The target was UPF0213 protein lp_2058 from Lactobacillales: MASTSKPAASTTAIKKYYFYVLLCADQTLYGGFTDNLQRRLATHNAGKGAKYTRVRSRRPLQLIYHETFTDKSSALKAEYAFKHQSRAAKLKYLSAHDVKI

The starting antibody Fv, with heavy (HC) and light (LC) chains each numbered sequentially, was: VH: QVQLQQSGPRLVRPSQTLSLTCAISGDSISSGGNNLSWIRQSPSRGLEWLGRTVVRFSGSNDYAVSVKSRITVNPDTSRNQFTLQLNSVTPEDTALYYCARLGVGQSDDDYYFDYWGQGTLVTVSS VL: QSALTQPASVSGSPGQSITISCTGTSSDIGGYDLVSWYQQHPDKAPKVLLYEVSKRPSGVSSRFSGSKSGNTASLTISGLQAEDQADYHCSSDAEDVPYVFGGGTKLTVL

All structures and outcomes were predicted rather than measured, and real binding may differ.

The first substitution, HC D109T, replaced an aspartate in CDR-H3 that had no steady target contact. With this change, binding was predicted to be far better, and the variant became the parent. HC Thr109 only grazed target Thr28 and Tyr52, while HC Arg56 moved its hydrogen bond from target Gln62 to the backbone of Ile101. These contacts hardly explained so large a gain, although removing an unpartnered charge may have helped.

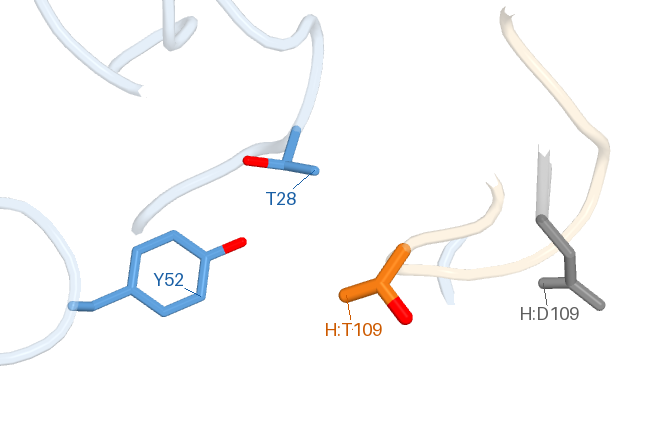
HC D109T near target Thr28 and Tyr52 (blue), with the old side chain (gray) overlaid on the pose of the new one (orange). Each close-up shows one of several predicted models, with close polar atoms joined by dashes; a bond that most other predictions lack is treated as absent in the text.

LC V97Y enlarged a CDR-L3 residue that brushed target Arg56. Compared with the parent, its predicted binding was judged worse. The tyrosine made no closer contact, and backbone hydrogen bonds to target Arg87 and Ile101 were lost, suggesting an indirect cost.

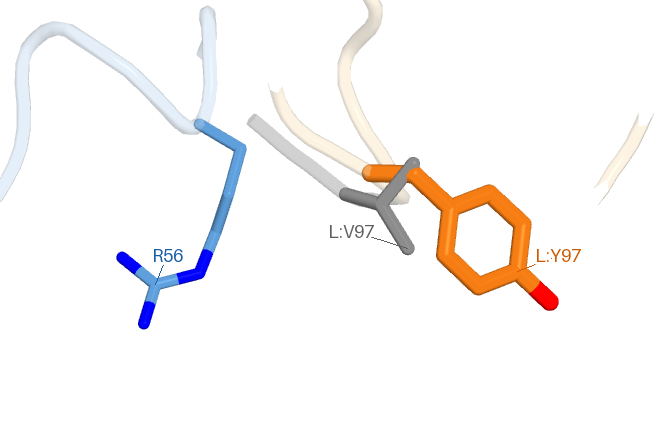
LC V97Y beside target Arg56.

HC G105Y and T109S altered two CDR-H3 residues, the first skimming target Arg87 and the second Thr28 and Tyr52. If both were made, the prediction indicated, binding would be compromised. The new residues stayed just as peripheral, but HC Asp108 stopped packing against target Arg87, and HC Arg56 lost its bond to target Ile101. Neither substitution could be blamed alone.

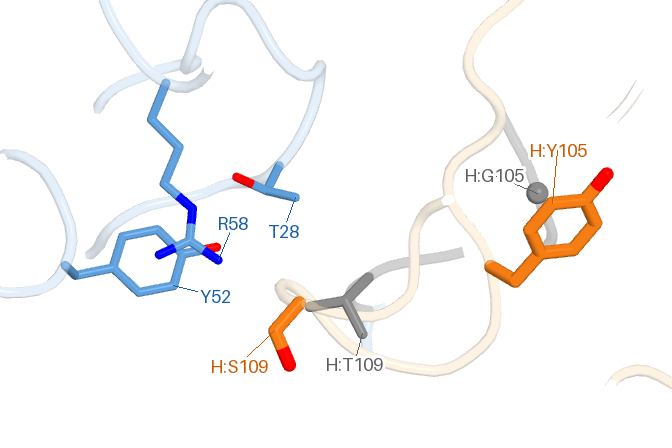
HC T109S and G105Y with target Thr28, Tyr52 and Arg58.

LC E95W and V97D changed CDR-L3 where the glutamate lightly touched target Arg54, Arg56 and Arg59, and the valine only Arg56. The variant's modelled engagement faded sharply. Both replacements made only glancing contacts, and the backbone bonds to target Arg87 and Ile101 disappeared. An acid may have suited this basic patch better at LC position 95 than at 97.

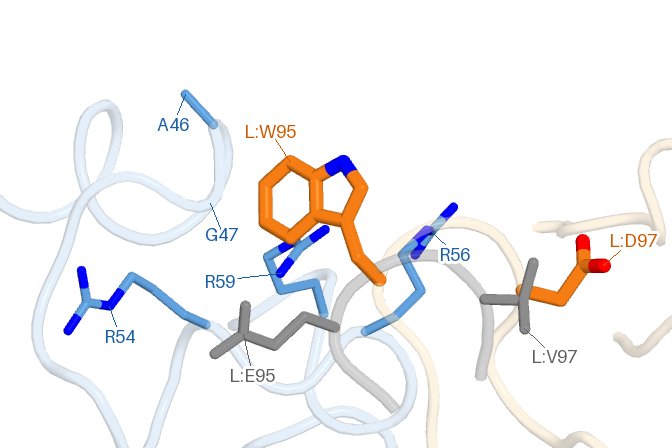
LC E95W and V97D near target Gly47, Arg54, Arg56 and Arg59.

HC S107T, at the fringe of target Arg87, was paired with LC Y32E, which removed a CDR-L1 ring lying against target Lys51 and Val55. In the prediction, this variant performed far worse than the parent. It could not be placed reliably on the target, so its new contacts were unknown.

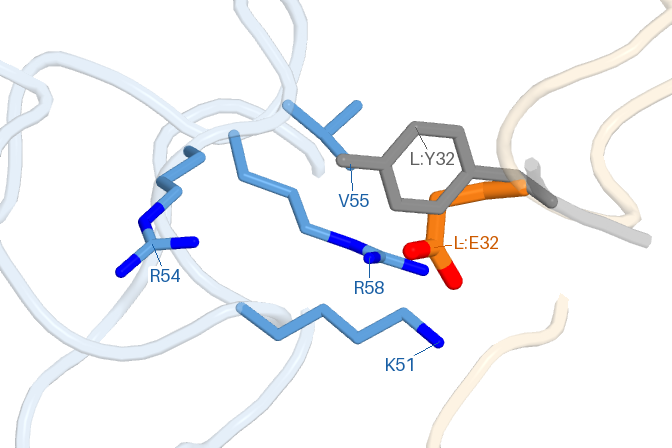
LC Y32E with target Lys51, Arg54, Val55 and Arg58.

LC Y32T removed the same ring from target Lys51 and Val55 with no other change. Were it adopted, the target was expected to be held far more weakly. Again no dependable binding mode emerged. The two variants together suggested that this surface needed a broad aromatic face, which neither glutamate nor threonine could supply.

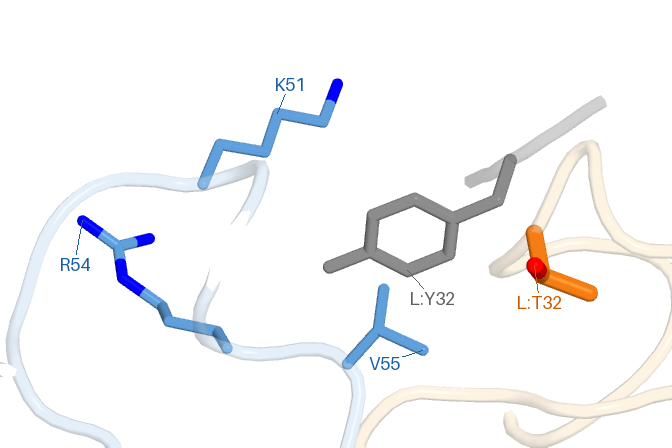
LC Y32T with target Lys51, Arg54 and Val55.

HC G32Y added a ring in CDR-H1 near target Gln27, while HC Y111S removed one in CDR-H3 that rested on target Asp26 and Thr28. With both made, binding was predicted to be better, and this variant became the parent. HC Tyr32 packed against target Ile101, and HC Ser111 hydrogen-bonded to the backbone of target Asp26. Other residues gained contacts with target Gln27 and Thr28, perhaps because the smaller serine let the loops settle closer, but the two contributions were not separated.

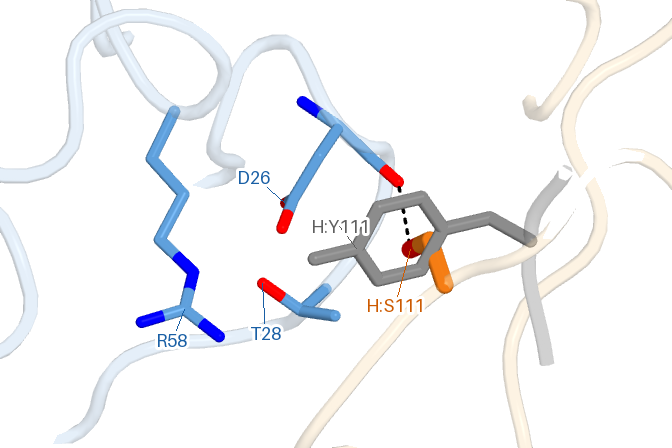
HC Y111S with target Asp26, Thr28 and Arg58.

HC D108I replaced a CDR-H3 aspartate that formed salt bridges with target Arg87 and Lys90 and a hydrogen bond to the backbone of Leu29. Its computed binding was judged worse than the parent's. Isoleucine kept a main-chain bond to target Tyr52 and some packing on Arg87, but the carboxylate's interactions were gone, which probably accounted for the decline.

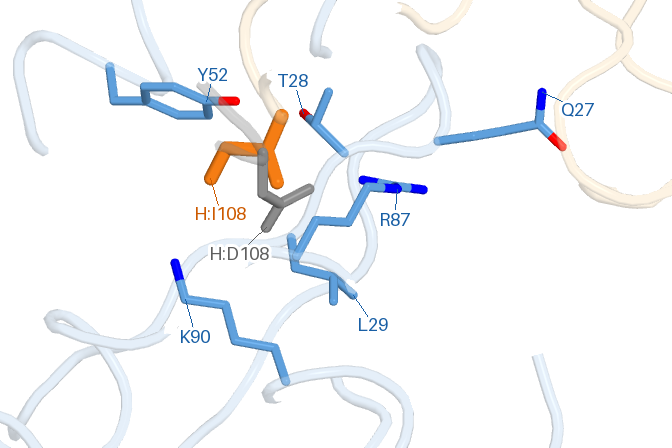
HC D108I among target Thr28, Leu29, Tyr52, Arg87 and Lys90.

LC A94W enlarged a CDR-L3 alanine joined to target Arg56 by a backbone-to-backbone hydrogen bond. If it were made, predicted binding would be essentially untouched, and the parent was retained. The bond persisted and the indole added no contact, consistent with a position that worked through its main chain.

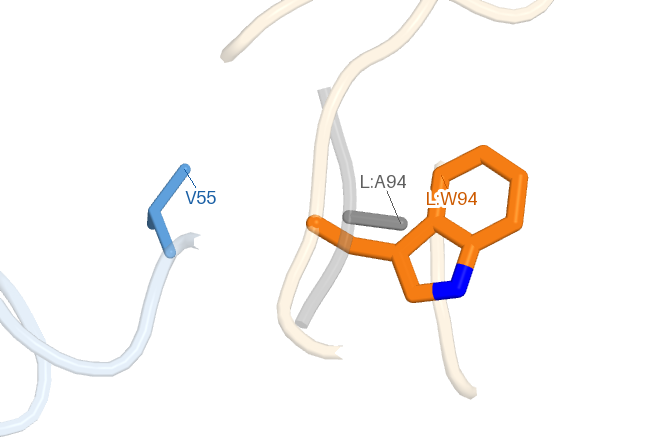
LC A94W near target Val55.

HC S111D changed the serine bonded to the backbone of target Asp26, and LC E95D shortened a glutamate now resting on target Arg54. Predicted engagement fell steeply, and no trustworthy complex was obtained. Repulsion between HC Asp111 and target Asp26 was a plausible cause, though the shorter LC side chain could also have contributed.

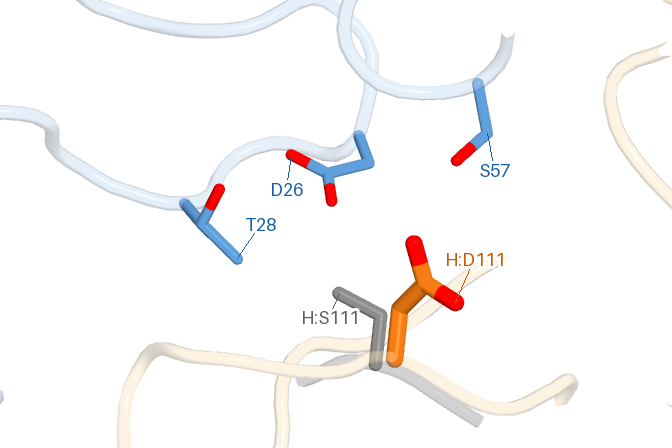
HC S111D with target Asp26, Thr28 and Ser57.

LC D93F replaced a CDR-L3 aspartate that touched target Val55 and hydrogen-bonded to Ser57. Against the target, the modelled variant performed worse than the parent. Phenylalanine preserved the packing but could not make the hydrogen bond, the likely source of the loss.

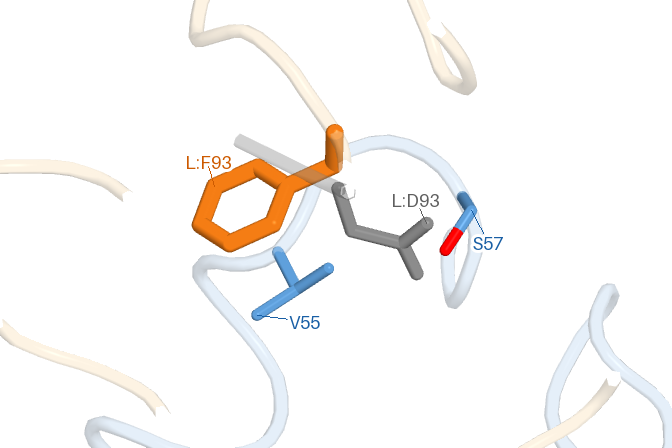
LC D93F beside target Val55 and Ser57.

HC F57Y added a hydroxyl to a CDR-H2 ring nestled among target Leu23, Cys24, Ala25, Pro60, Leu61 and Gln62, while HC L102T shortened a CDR-H3 leucine lying on target Asp26. Were the pair adopted, a far weaker hold was expected. The tyrosine retained only target Ala25 and Gln62, the threonine made no steady contact, and HC Asn35 lost its bond to target Ala25. Both sites seemed to prefer their nonpolar residues, but either could have dominated.

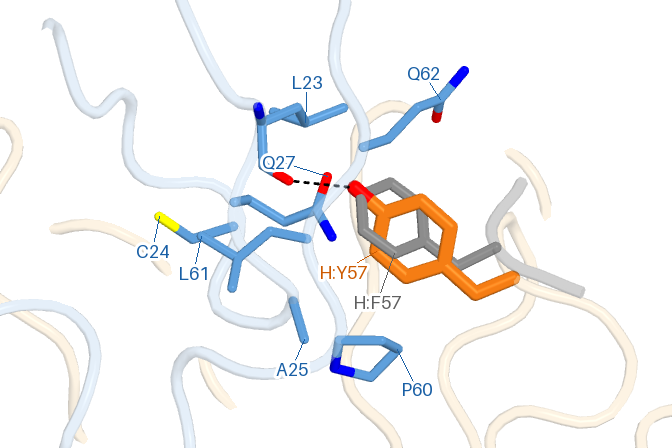
HC F57Y among target Leu23, Cys24, Ala25, Pro60, Leu61 and Gln62.

HC S60W enlarged a CDR-H2 serine touching target Pro60, and HC L102N put an amide in place of the leucine on target Asp26. With these substitutions, binding was predicted to be poorer. Tryptophan still met only target Pro60, whereas asparagine, like threonine, lost contact, which again cast suspicion on HC position 102.

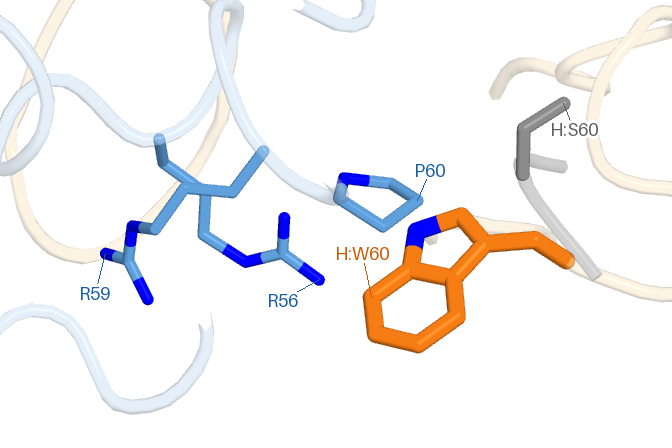
HC S60W near target Arg56, Arg59 and Pro60.

HC L102P changed only the leucine on target Asp26. Its predicted binding was judged far worse than the parent's. Proline made no lasting contact, the antibody shifted, and HC Gly33 and Asn35 lost their hydrogen bonds to target Gln27 and Ala25. Besides removing the leucine's packing, the rigid proline may have distorted the loop.

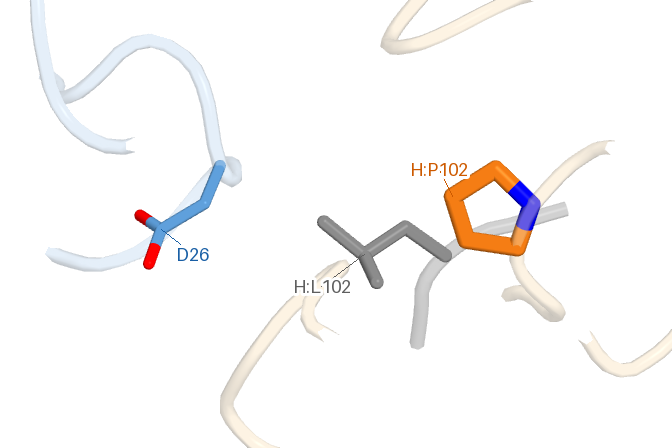
HC L102P beside target Asp26.

HC G33L altered a CDR-H1 glycine whose backbone bonded to target Gln27, and HC V104F a CDR-H3 valine set against target Gln27, Thr28 and Arg87. If both were made, modelled binding would be compromised. Leucine added packing on target Gln27, but phenylalanine did not engage Thr28, and HC Gln106 lost its backbone bond to target Arg87. The combined bulk may have crowded this region.

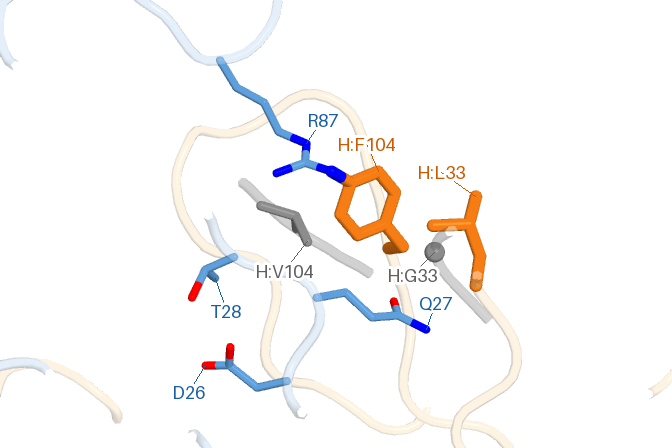
HC V104F and G33L around target Asp26, Gln27, Thr28 and Arg87.

HC Y32G removed the ring on target Ile101, and HC V54L lengthened a CDR-H2 valine that scarcely reached target Ala25 and Gln27. The variant's predicted engagement intensified, and both substitutions were kept. HC Leu54 packed against target Ala25 and Pro60, while the restored HC Gly32 formed a backbone-to-backbone bond with target Ile101. Better filling of a nonpolar patch probably helped, although neither change was tested alone.

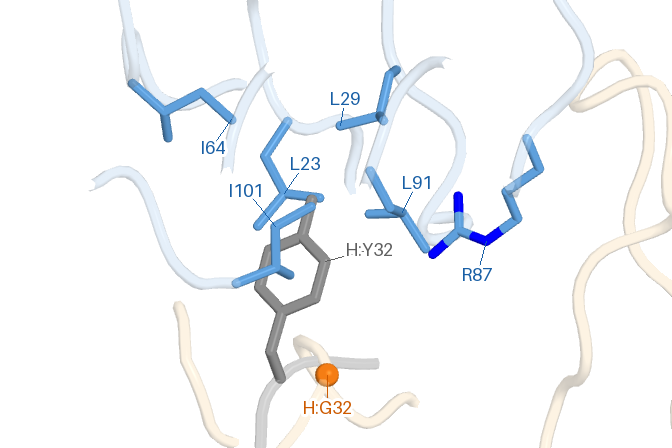
HC Y32G with target Leu23, Leu29, Ile64, Arg87, Leu91 and Ile101.

This variant was the best overall and was predicted to bind far better than the starting antibody. It carried HC V54L, D109T and Y111S: VH: QVQLQQSGPRLVRPSQTLSLTCAISGDSISSGGNNLSWIRQSPSRGLEWLGRTLVRFSGSNDYAVSVKSRITVNPDTSRNQFTLQLNSVTPEDTALYYCARLGVGQSDTDSYFDYWGQGTLVTVSS VL: QSALTQPASVSGSPGQSITISCTGTSSDIGGYDLVSWYQQHPDKAPKVLLYEVSKRPSGVSSRFSGSKSGNTASLTISGLQAEDQADYHCSSDAEDVPYVFGGGTKLTVL

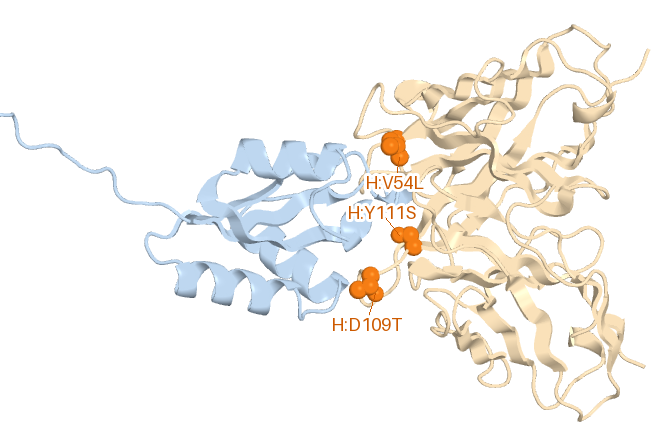
The final complex, with the target pale blue, the antibody pale orange and side chains differing from the start as orange spheres.

Overall, the predictions favored nonpolar side chains, HC Leu54 and Phe57, on the patch around target Ala25 and Pro60, with HC Leu102 against target Asp26 and an aromatic LC Tyr32 across target Lys51 and Val55. They favored acids that had definite partners: HC Asp108 with target Arg87 and Lys90, and LC Asp93 with target Ser57. At HC positions 109 and 111, the best design used small, neutral threonine and serine instead.

The predictions argued against removing the ring at LC position 32, replacing HC Leu102 with proline or a polar residue, and placing an acid at HC position 109 or, less certainly, 111. Large aromatics at peripheral sites such as LC positions 94 and 97 brought no predicted benefit.